# A nanobody against the toxin RelE

The target was RelE, the toxin of a bacterial addiction module, or possibly one domain of it. The binder, a 116-residue nanobody, addressed a largely helical site where charged, polar and hydrophobic side chains lie close together.

Target sequence: MREIDITEECLEFIDKQDDRVSLKFFQLIEVIGEIKIVNSNFLKKLQSTQFYELRIKAGNEYRIVIFAIDHLNFAECTKAVCLCGFQKKGTKDYKKVIKQAERILEDYQKEK

Starting nanobody: QVQLVESGGGLVRTGGSLRLSCAASGSSSIILAAKWYRQAPGLQREWIATIIGNDYIEYASSVEGRFTGSRENEETVYLYLNNLEPEDTAVYYCEVFIYKDLKYYWGQGTQVTVSS

In silico complex, binder last:
């Protein structure tokens, strides 16, 4: 019920990971595309930002930064985009990731 | 190429049960998601269940409580049909999303016939 787009930047990140991560990523993409209310174990709002994070556990922990294009509330949005990803190691450094995600979103919106 | 083999259909009396199977074959045929449909003669295809990994299962209201979807392994999904009624008579199809090429594939269908 929800269209999920994936940027080249996000795909490049996923392609660098092993198959366990890639398999789980695409499985979770189907989950967030089909399910209106996504379990917070998989998808969480990044507080004080315009983004959500998709949470992938496949040996290590990974995060994908997501923007809900047509609605602030993910449950109500019909279109979202995966912008970039990172491996979560210990204490998170979201400042740099959010700045990266903002830059990628700006480019995405210009290209349509 | 990926091939889907549906099986488990047949003739059963009202109140009976069947287990349908949908198996993907071919190199690296990991099923990410599976959808079950059915089509009775002269009717439109009806969605009946969706299974995504181990995290999500949803049923159409017409079969909820009677049908149960499950995943055998990465290449095989099941649909358990319980308390069958004559109106459940249809060809049952699976549509699966395969990891290797990120495409949906359809099976050819398996006939379920429920007699009075």
């Amino acid at each position: 019920m929800r269209e999920i787009d994936i940027t080249e930047e996000c795909l490049e990140f996923i392609d660098k990971q092993d198959d366990r991560v890639s398999l789980k990523f695409f499985q979770l993409i189907e989950v967030i595309g089909e399910i209106k209310i996504v379990n917070s174990n998989f998808l969480k709002k990044l507080q004080s930002t315009q983004f959500y994070e998709l949470r992938i556990k496949a040996g290590n922990e990974y995060r994908i930064v997501i923007f809900a294009i047509d609605h602030l509330n993910f449950a109500e949005c019909t279109k979202a985009v995966c912008l970039c990803g990172f491996q979560k190691k210990g204490t998170k450094d979201y400042k740099k990731v959010i700045k990266q995600a903002e830059r990628i979103l700006e480019d995405y919106q210009k290209e349509k | 190429q990926v091939q889907l083999v549906e099986s488990g259909g047949g003739l059963v009396r009202t109140g009976g049960s069947l287990r349908l199977s949908c198996a993907a074959s071919g190199s690296s045929s990991i099923i990410l998601a599976a959808k079950w449909y059915r089509q009775a003669p002269g009717l439109q295809r009806e969605w009946i269940a969706t299974i995504i990994g181990n995290d999500y299962i949803e049923y159409a209201s017409s079969v909820e409580g009677r049908f149960t979807g499950s995943r055998e392994n990465e290449e095989t999904v099941y649909l358990y049909l319980n308390n069958l009624e004559p109106e459940d008579t249809a060809v049952y199809y699976c549509e699966v999303f395969i990891y290797k090429d990120l495409k949906y594939y359809w099976g050819q269908g398996t006939q379920v016939t429920v007699s009075s």

Residues are numbered sequentially along each chain, without an antibody numbering scheme. All structures and effects on binding were computed, and none has been tested by experiment. Each design made one edit to the working design, the best nanobody up to that point.

1. According to the prediction, the Y99H variant bound worse than the working design, here the starting nanobody. In CDR3, Y99 had hydrogen-bonded to the target's S22 and rested against S22 and L23. Histidine offers a smaller, more polar ring, but the variant could not be placed reliably, so the cause remained uncertain. Tyrosine stayed.

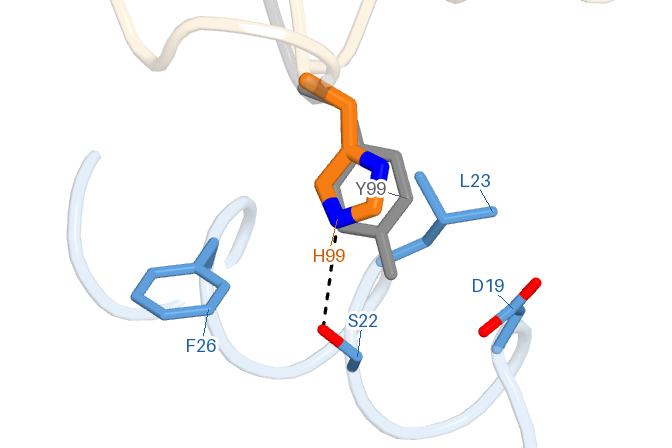
Y99H beside target residues D19, S22, L23 and F26, with the old side chain gray, the new one orange and the target's residues blue. The close-ups each come from a single predicted structure, whose polar contacts are dashed; some don't hold up in repeat predictions, and the text doesn't count them.

2. With L102F, the nanobody was predicted to rank below the working design. L102, also in CDR3, had lain against the target's F26. Pairing aromatic rings can be favorable, but this variant yielded no trustworthy binding geometry. The larger, stiffer side chain may have fitted poorly, and leucine was kept.

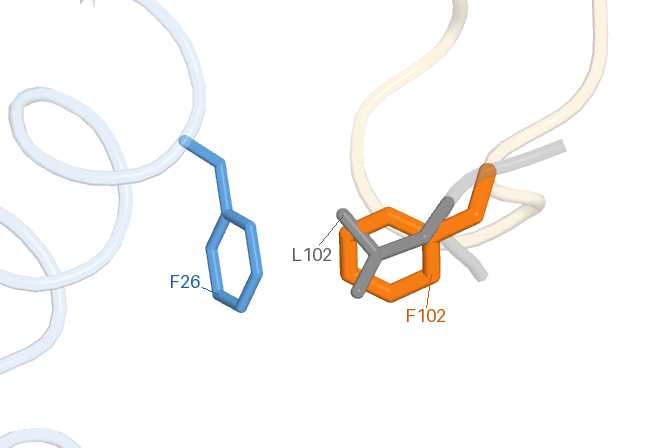
L102F with the target's F26.

3. The computed consequence of D55Y was greatly strengthened binding. In CDR2, D55 had formed a salt bridge with the target's K24 and touched F42. Tyrosine gave up the bridge and lay against Q27, L28 and F42. Elsewhere, the backbone of the binder's L32 gained a hydrogen bond to target Q27, while the binder's I52 lost touch with target E34. Covering a partly hydrophobic patch with a broad ring was probably worth more than the ion pair. This became the working design.

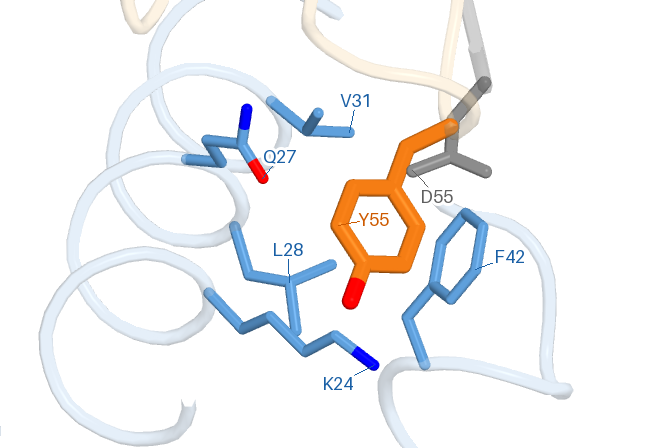
D55Y among target residues K24, Q27, L28, V31 and F42.

4. The prediction judged Y99F inconsequential. In the working design, Y99 hydrogen-bonded to the target's D19 and S22 and lay along S22 and L23. Phenylalanine, lacking the hydroxyl, lost those bonds but made contact with D19, S22, L23 and F26. Either the bonds added little or the wider packing made up for them. The edit was not adopted.

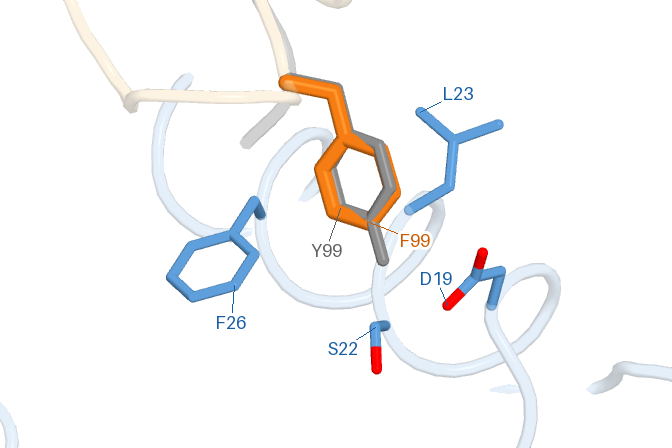
Y99F with target residues D19, S22, L23 and F26.

5. With Y56R present, the nanobody's hold was expected to loosen sharply. Both tyrosine and arginine at this CDR2 position touched the target's I35, so the contacts alone did not explain the loss. A flexible, charged chain is plausibly a poorer partner for isoleucine than an aromatic face. Y56 remained.

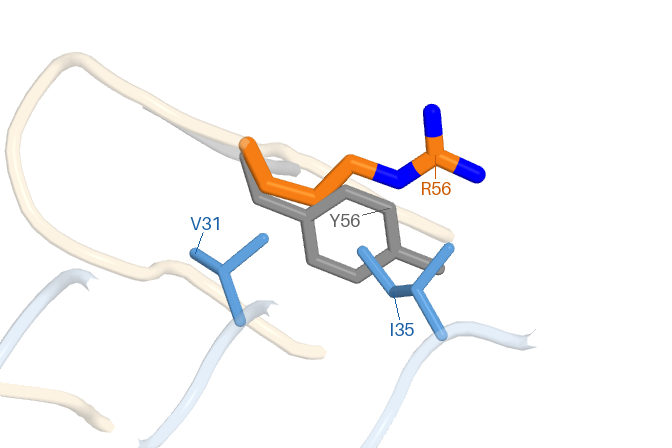
Y56R near the target's V31 and I35.

6. The Y55S variant was predicted to bind far worse than the working design. Y55 had covered the target's Q27, L28 and F42, and with serine no dependable arrangement of the complex emerged. Serine is presumably too short to span that patch. Together with the aspartate comparison, this suggested that the ring itself mattered, beyond the removal of a charge. Y55 was retained.

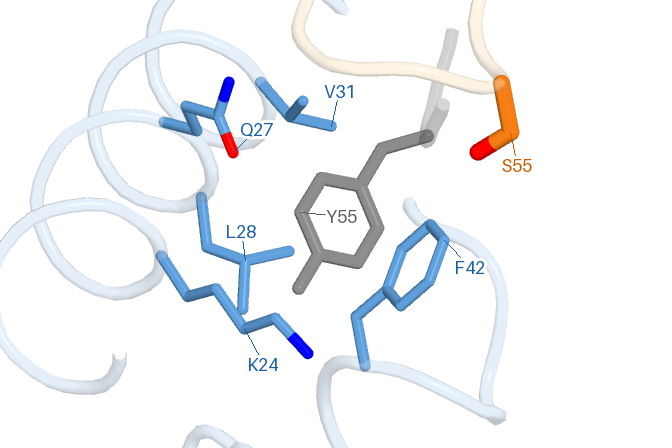
Y55S laid onto the earlier design's pose, with target residues K24, Q27, L28, V31 and F42.

7. L102A placed the nanobody below the working design in predicted binding. Alanine made no lasting contact where leucine had met the target's F26. The binder's L32 picked up F26, but its F97 lost contact with target E30, and its Y99 lost the hydrogen bonds to D19 and S22. Shortening the side chain apparently unsettled neighboring parts of CDR3, and the edit was dropped.

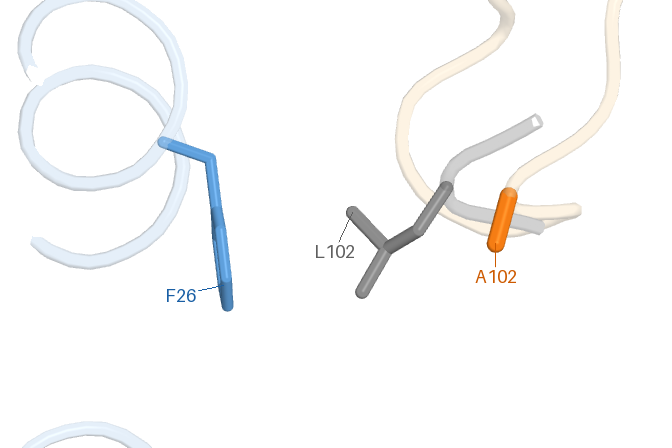
L102A with the target's F26.

8. The modeled consequence of I52R was severely weakened binding. In CDR2, I52 had nestled against the target's Q27, E30 and V31. Nearby glutamates might seem to invite arginine, but the variant had no convincing placement on the target. The space probably suited a compact hydrocarbon better than a long, charged chain. I52 stayed.

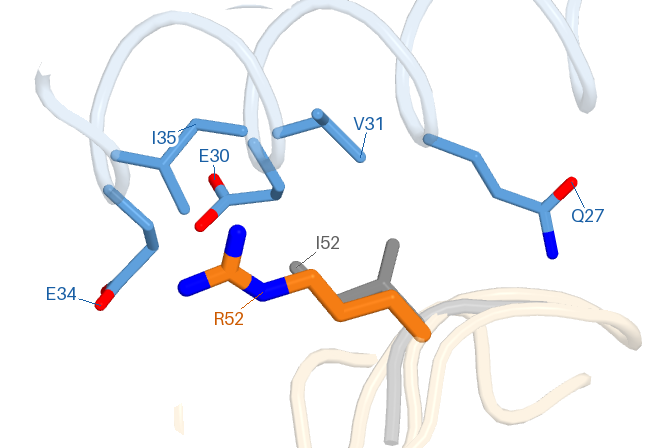
I52R laid onto the earlier design's pose, with target residues Q27, E30, V31, E34 and I35.

9. The prediction rated L32F strongly detrimental. In CDR1, L32 had touched the target's L23 and Q27. Phenylalanine kept the backbone hydrogen bond to Q27 and lay against F26, Q27 and E30. The binder's Y56 gained contact with V31, and its E74 paired with target R20. However, the salt bridge from binder K35 to target E34 disappeared, as did the contacts of binder I52 and F97 with E30. The ring seemed to make room at its neighbors' expense, and it was not kept.

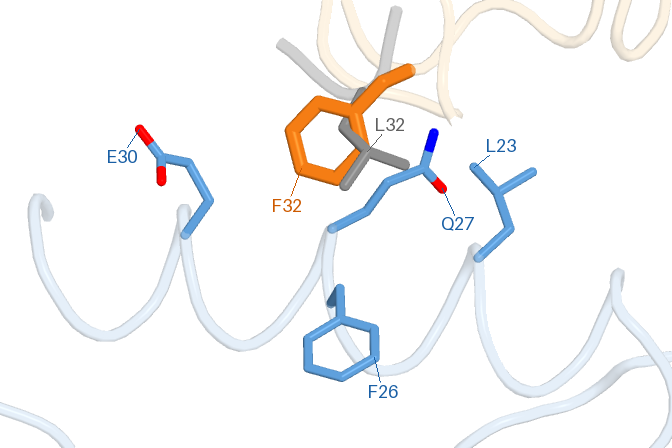
L32F among target residues L23, F26, Q27 and E30.

10. Given L102I, the hold on the target was expected to loosen. Isoleucine did not maintain leucine's contact with the target's F26, although the binder's L32 gained contacts with F26 and E30. The two isomers differ in where they branch, so shape appeared to matter here as well as hydrophobicity. Leucine again remained.

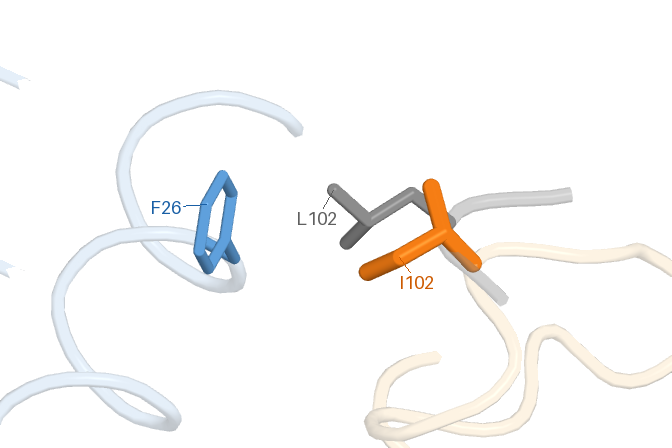
L102I with the target's F26.

11. According to the prediction, the G53S variant bound worse than the working design. Glycine and serine at this CDR2 position both only grazed the target's Q27, but the neighboring I52 exchanged its contact with Q27 for one with E34. Glycine permits backbone angles that other residues resist, so serine may have shifted the loop. G53 was kept.

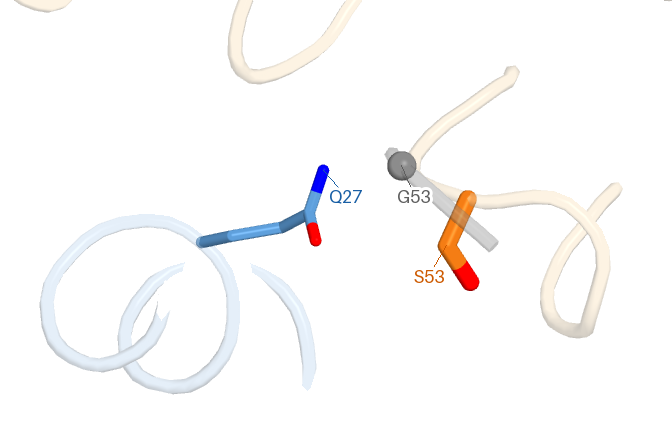
G53S beside the target's Q27.

12. With L32I, the nanobody ranked above the working design in predicted binding. Leucine had touched the target's L23 and Q27, with a backbone hydrogen bond to Q27. Isoleucine lost that bond and the L23 contact and settled against F26 and Q27, while the binder's Y99 gained packing against D19. Phenylalanine had also reached F26, so the advantage probably lay in doing so without displacing other binder residues. This became the working design.

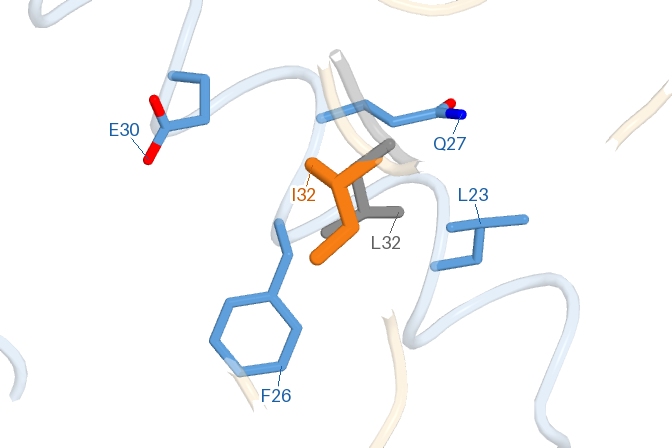
L32I among target residues L23, F26, Q27 and E30.

13. The computed consequence of Y99H, now alongside Y55 and I32, was preserved binding. Tyrosine had hydrogen-bonded to the target's D19 and S22 and touched D19, S22, L23 and F26. Histidine kept the S22 bond and the packing on S22 and L23, and added a hydrogen bond to the L23 backbone. The binder's K100 lost its salt bridge with D19. This edit had been unfavorable in the starting nanobody, so better anchoring elsewhere may have made the position more forgiving. Tyrosine stayed.

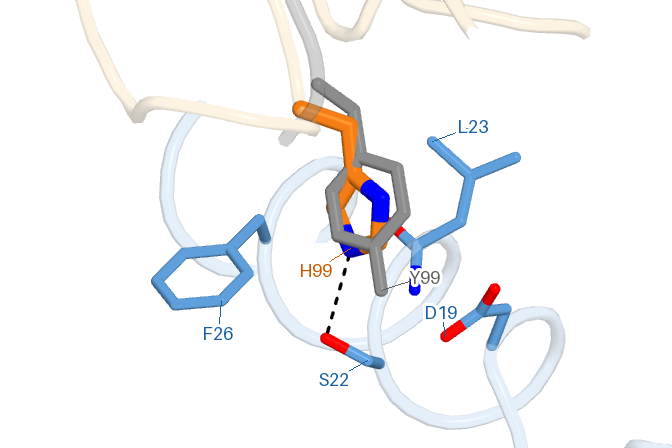
Y99H with target residues D19, S22, L23 and F26.

14. The prediction found Y99M inconsequential. Methionine matched tyrosine's packing against the target's D19, S22, L23 and F26, but lacked its hydrogen bonds, and the bridge from binder K100 to D19 was again lost. In this setting, neither an aromatic ring nor those polar contacts seemed essential. The working design was unchanged.

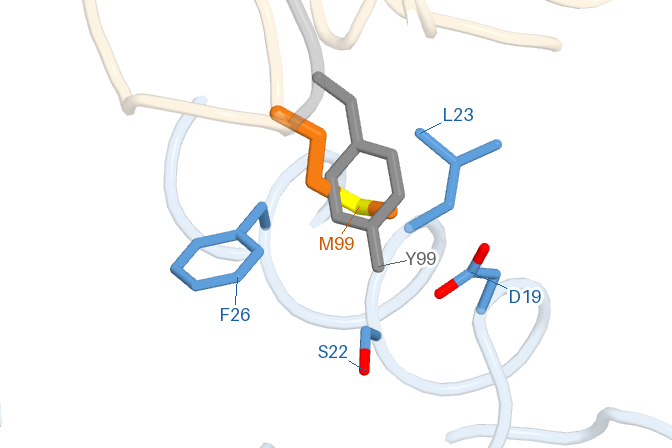
Y99M with target residues D19, S22, L23 and F26.

15. With Y104R present, the nanobody's hold was expected to tighten. In CDR3, Y104 had hydrogen-bonded to the target's E30 in the starting complex but by now only brushed it. Arginine formed a salt bridge with E30, its reach and positive charge probably turning a marginal contact into a useful one. The edit entered the working design.

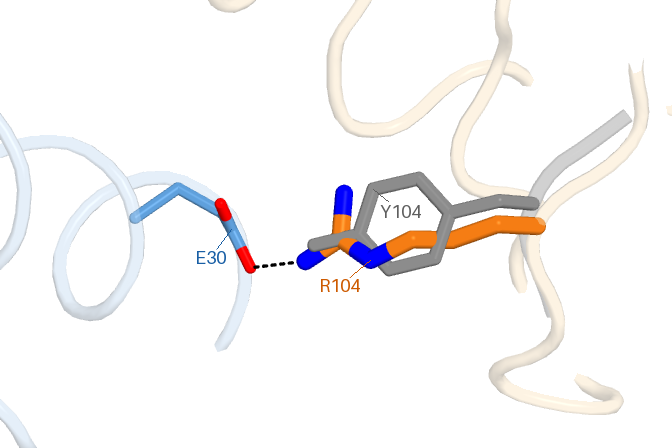
Y104R with the target's E30.

16. The I52W variant was predicted to bind far worse than the working design. Isoleucine had fitted against the target's Q27, E30 and V31, whereas tryptophan left the binding geometry unresolved. Since both arginine and tryptophan fared badly, limited room was a plausible shared cause. I52 was retained.

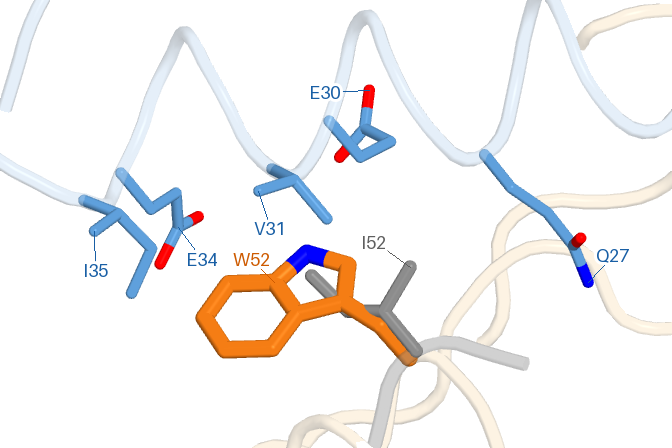
I52W with target residues Q27, E30, V31, E34 and I35.

The best design overall carried L32I, D55Y and Y104R. It was predicted to bind far better than the starting nanobody, and its interface was modeled with confidence.

Final nanobody: QVQLVESGGGLVRTGGSLRLSCAASGSSSIIIAAKWYRQAPGLQREWIATIIGNYYIEYASSVEGRFTGSRENEETVYLYLNNLEPEDTAVYYCEVFIYKDLKRYWGQGTQVTVSS

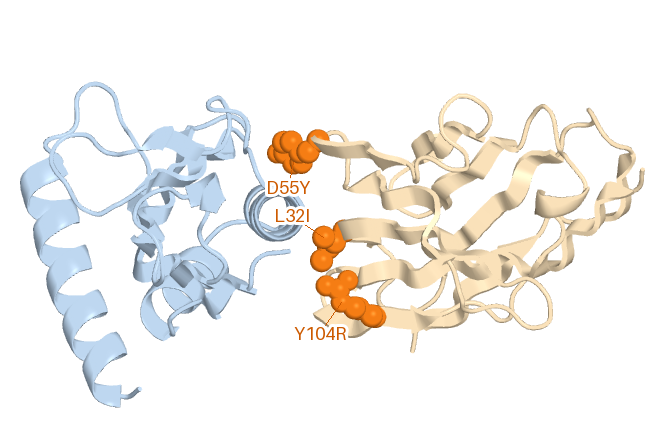
The final complex, with the target pale blue, the binder pale orange and the side chains that differ from the start as orange spheres.

For this target, the predictions favored closely fitted hydrophobic contacts supported by selected ion pairs. Tyrosine at binder position 55, over the target's Q27, L28 and F42, gave the largest gain, and tyrosine at 56 was preferred against I35. Aliphatic residues of particular shapes suited the central helix: isoleucine at 32 against F26 and Q27, isoleucine at 52 against Q27, E30 and V31, and leucine at 102 against F26. Arginine at 104 complemented the target's E30. The binder's I30, K35 and F97 also met the target, at L23, E34 and E30 respectively, but were never varied. Position 99 tolerated several sizable side chains once Y55 was in place.

The predictions disfavored large side chains at 32 and 52, small polar ones at 55, arginine at 56, serine in place of G53, and every tested replacement of L102.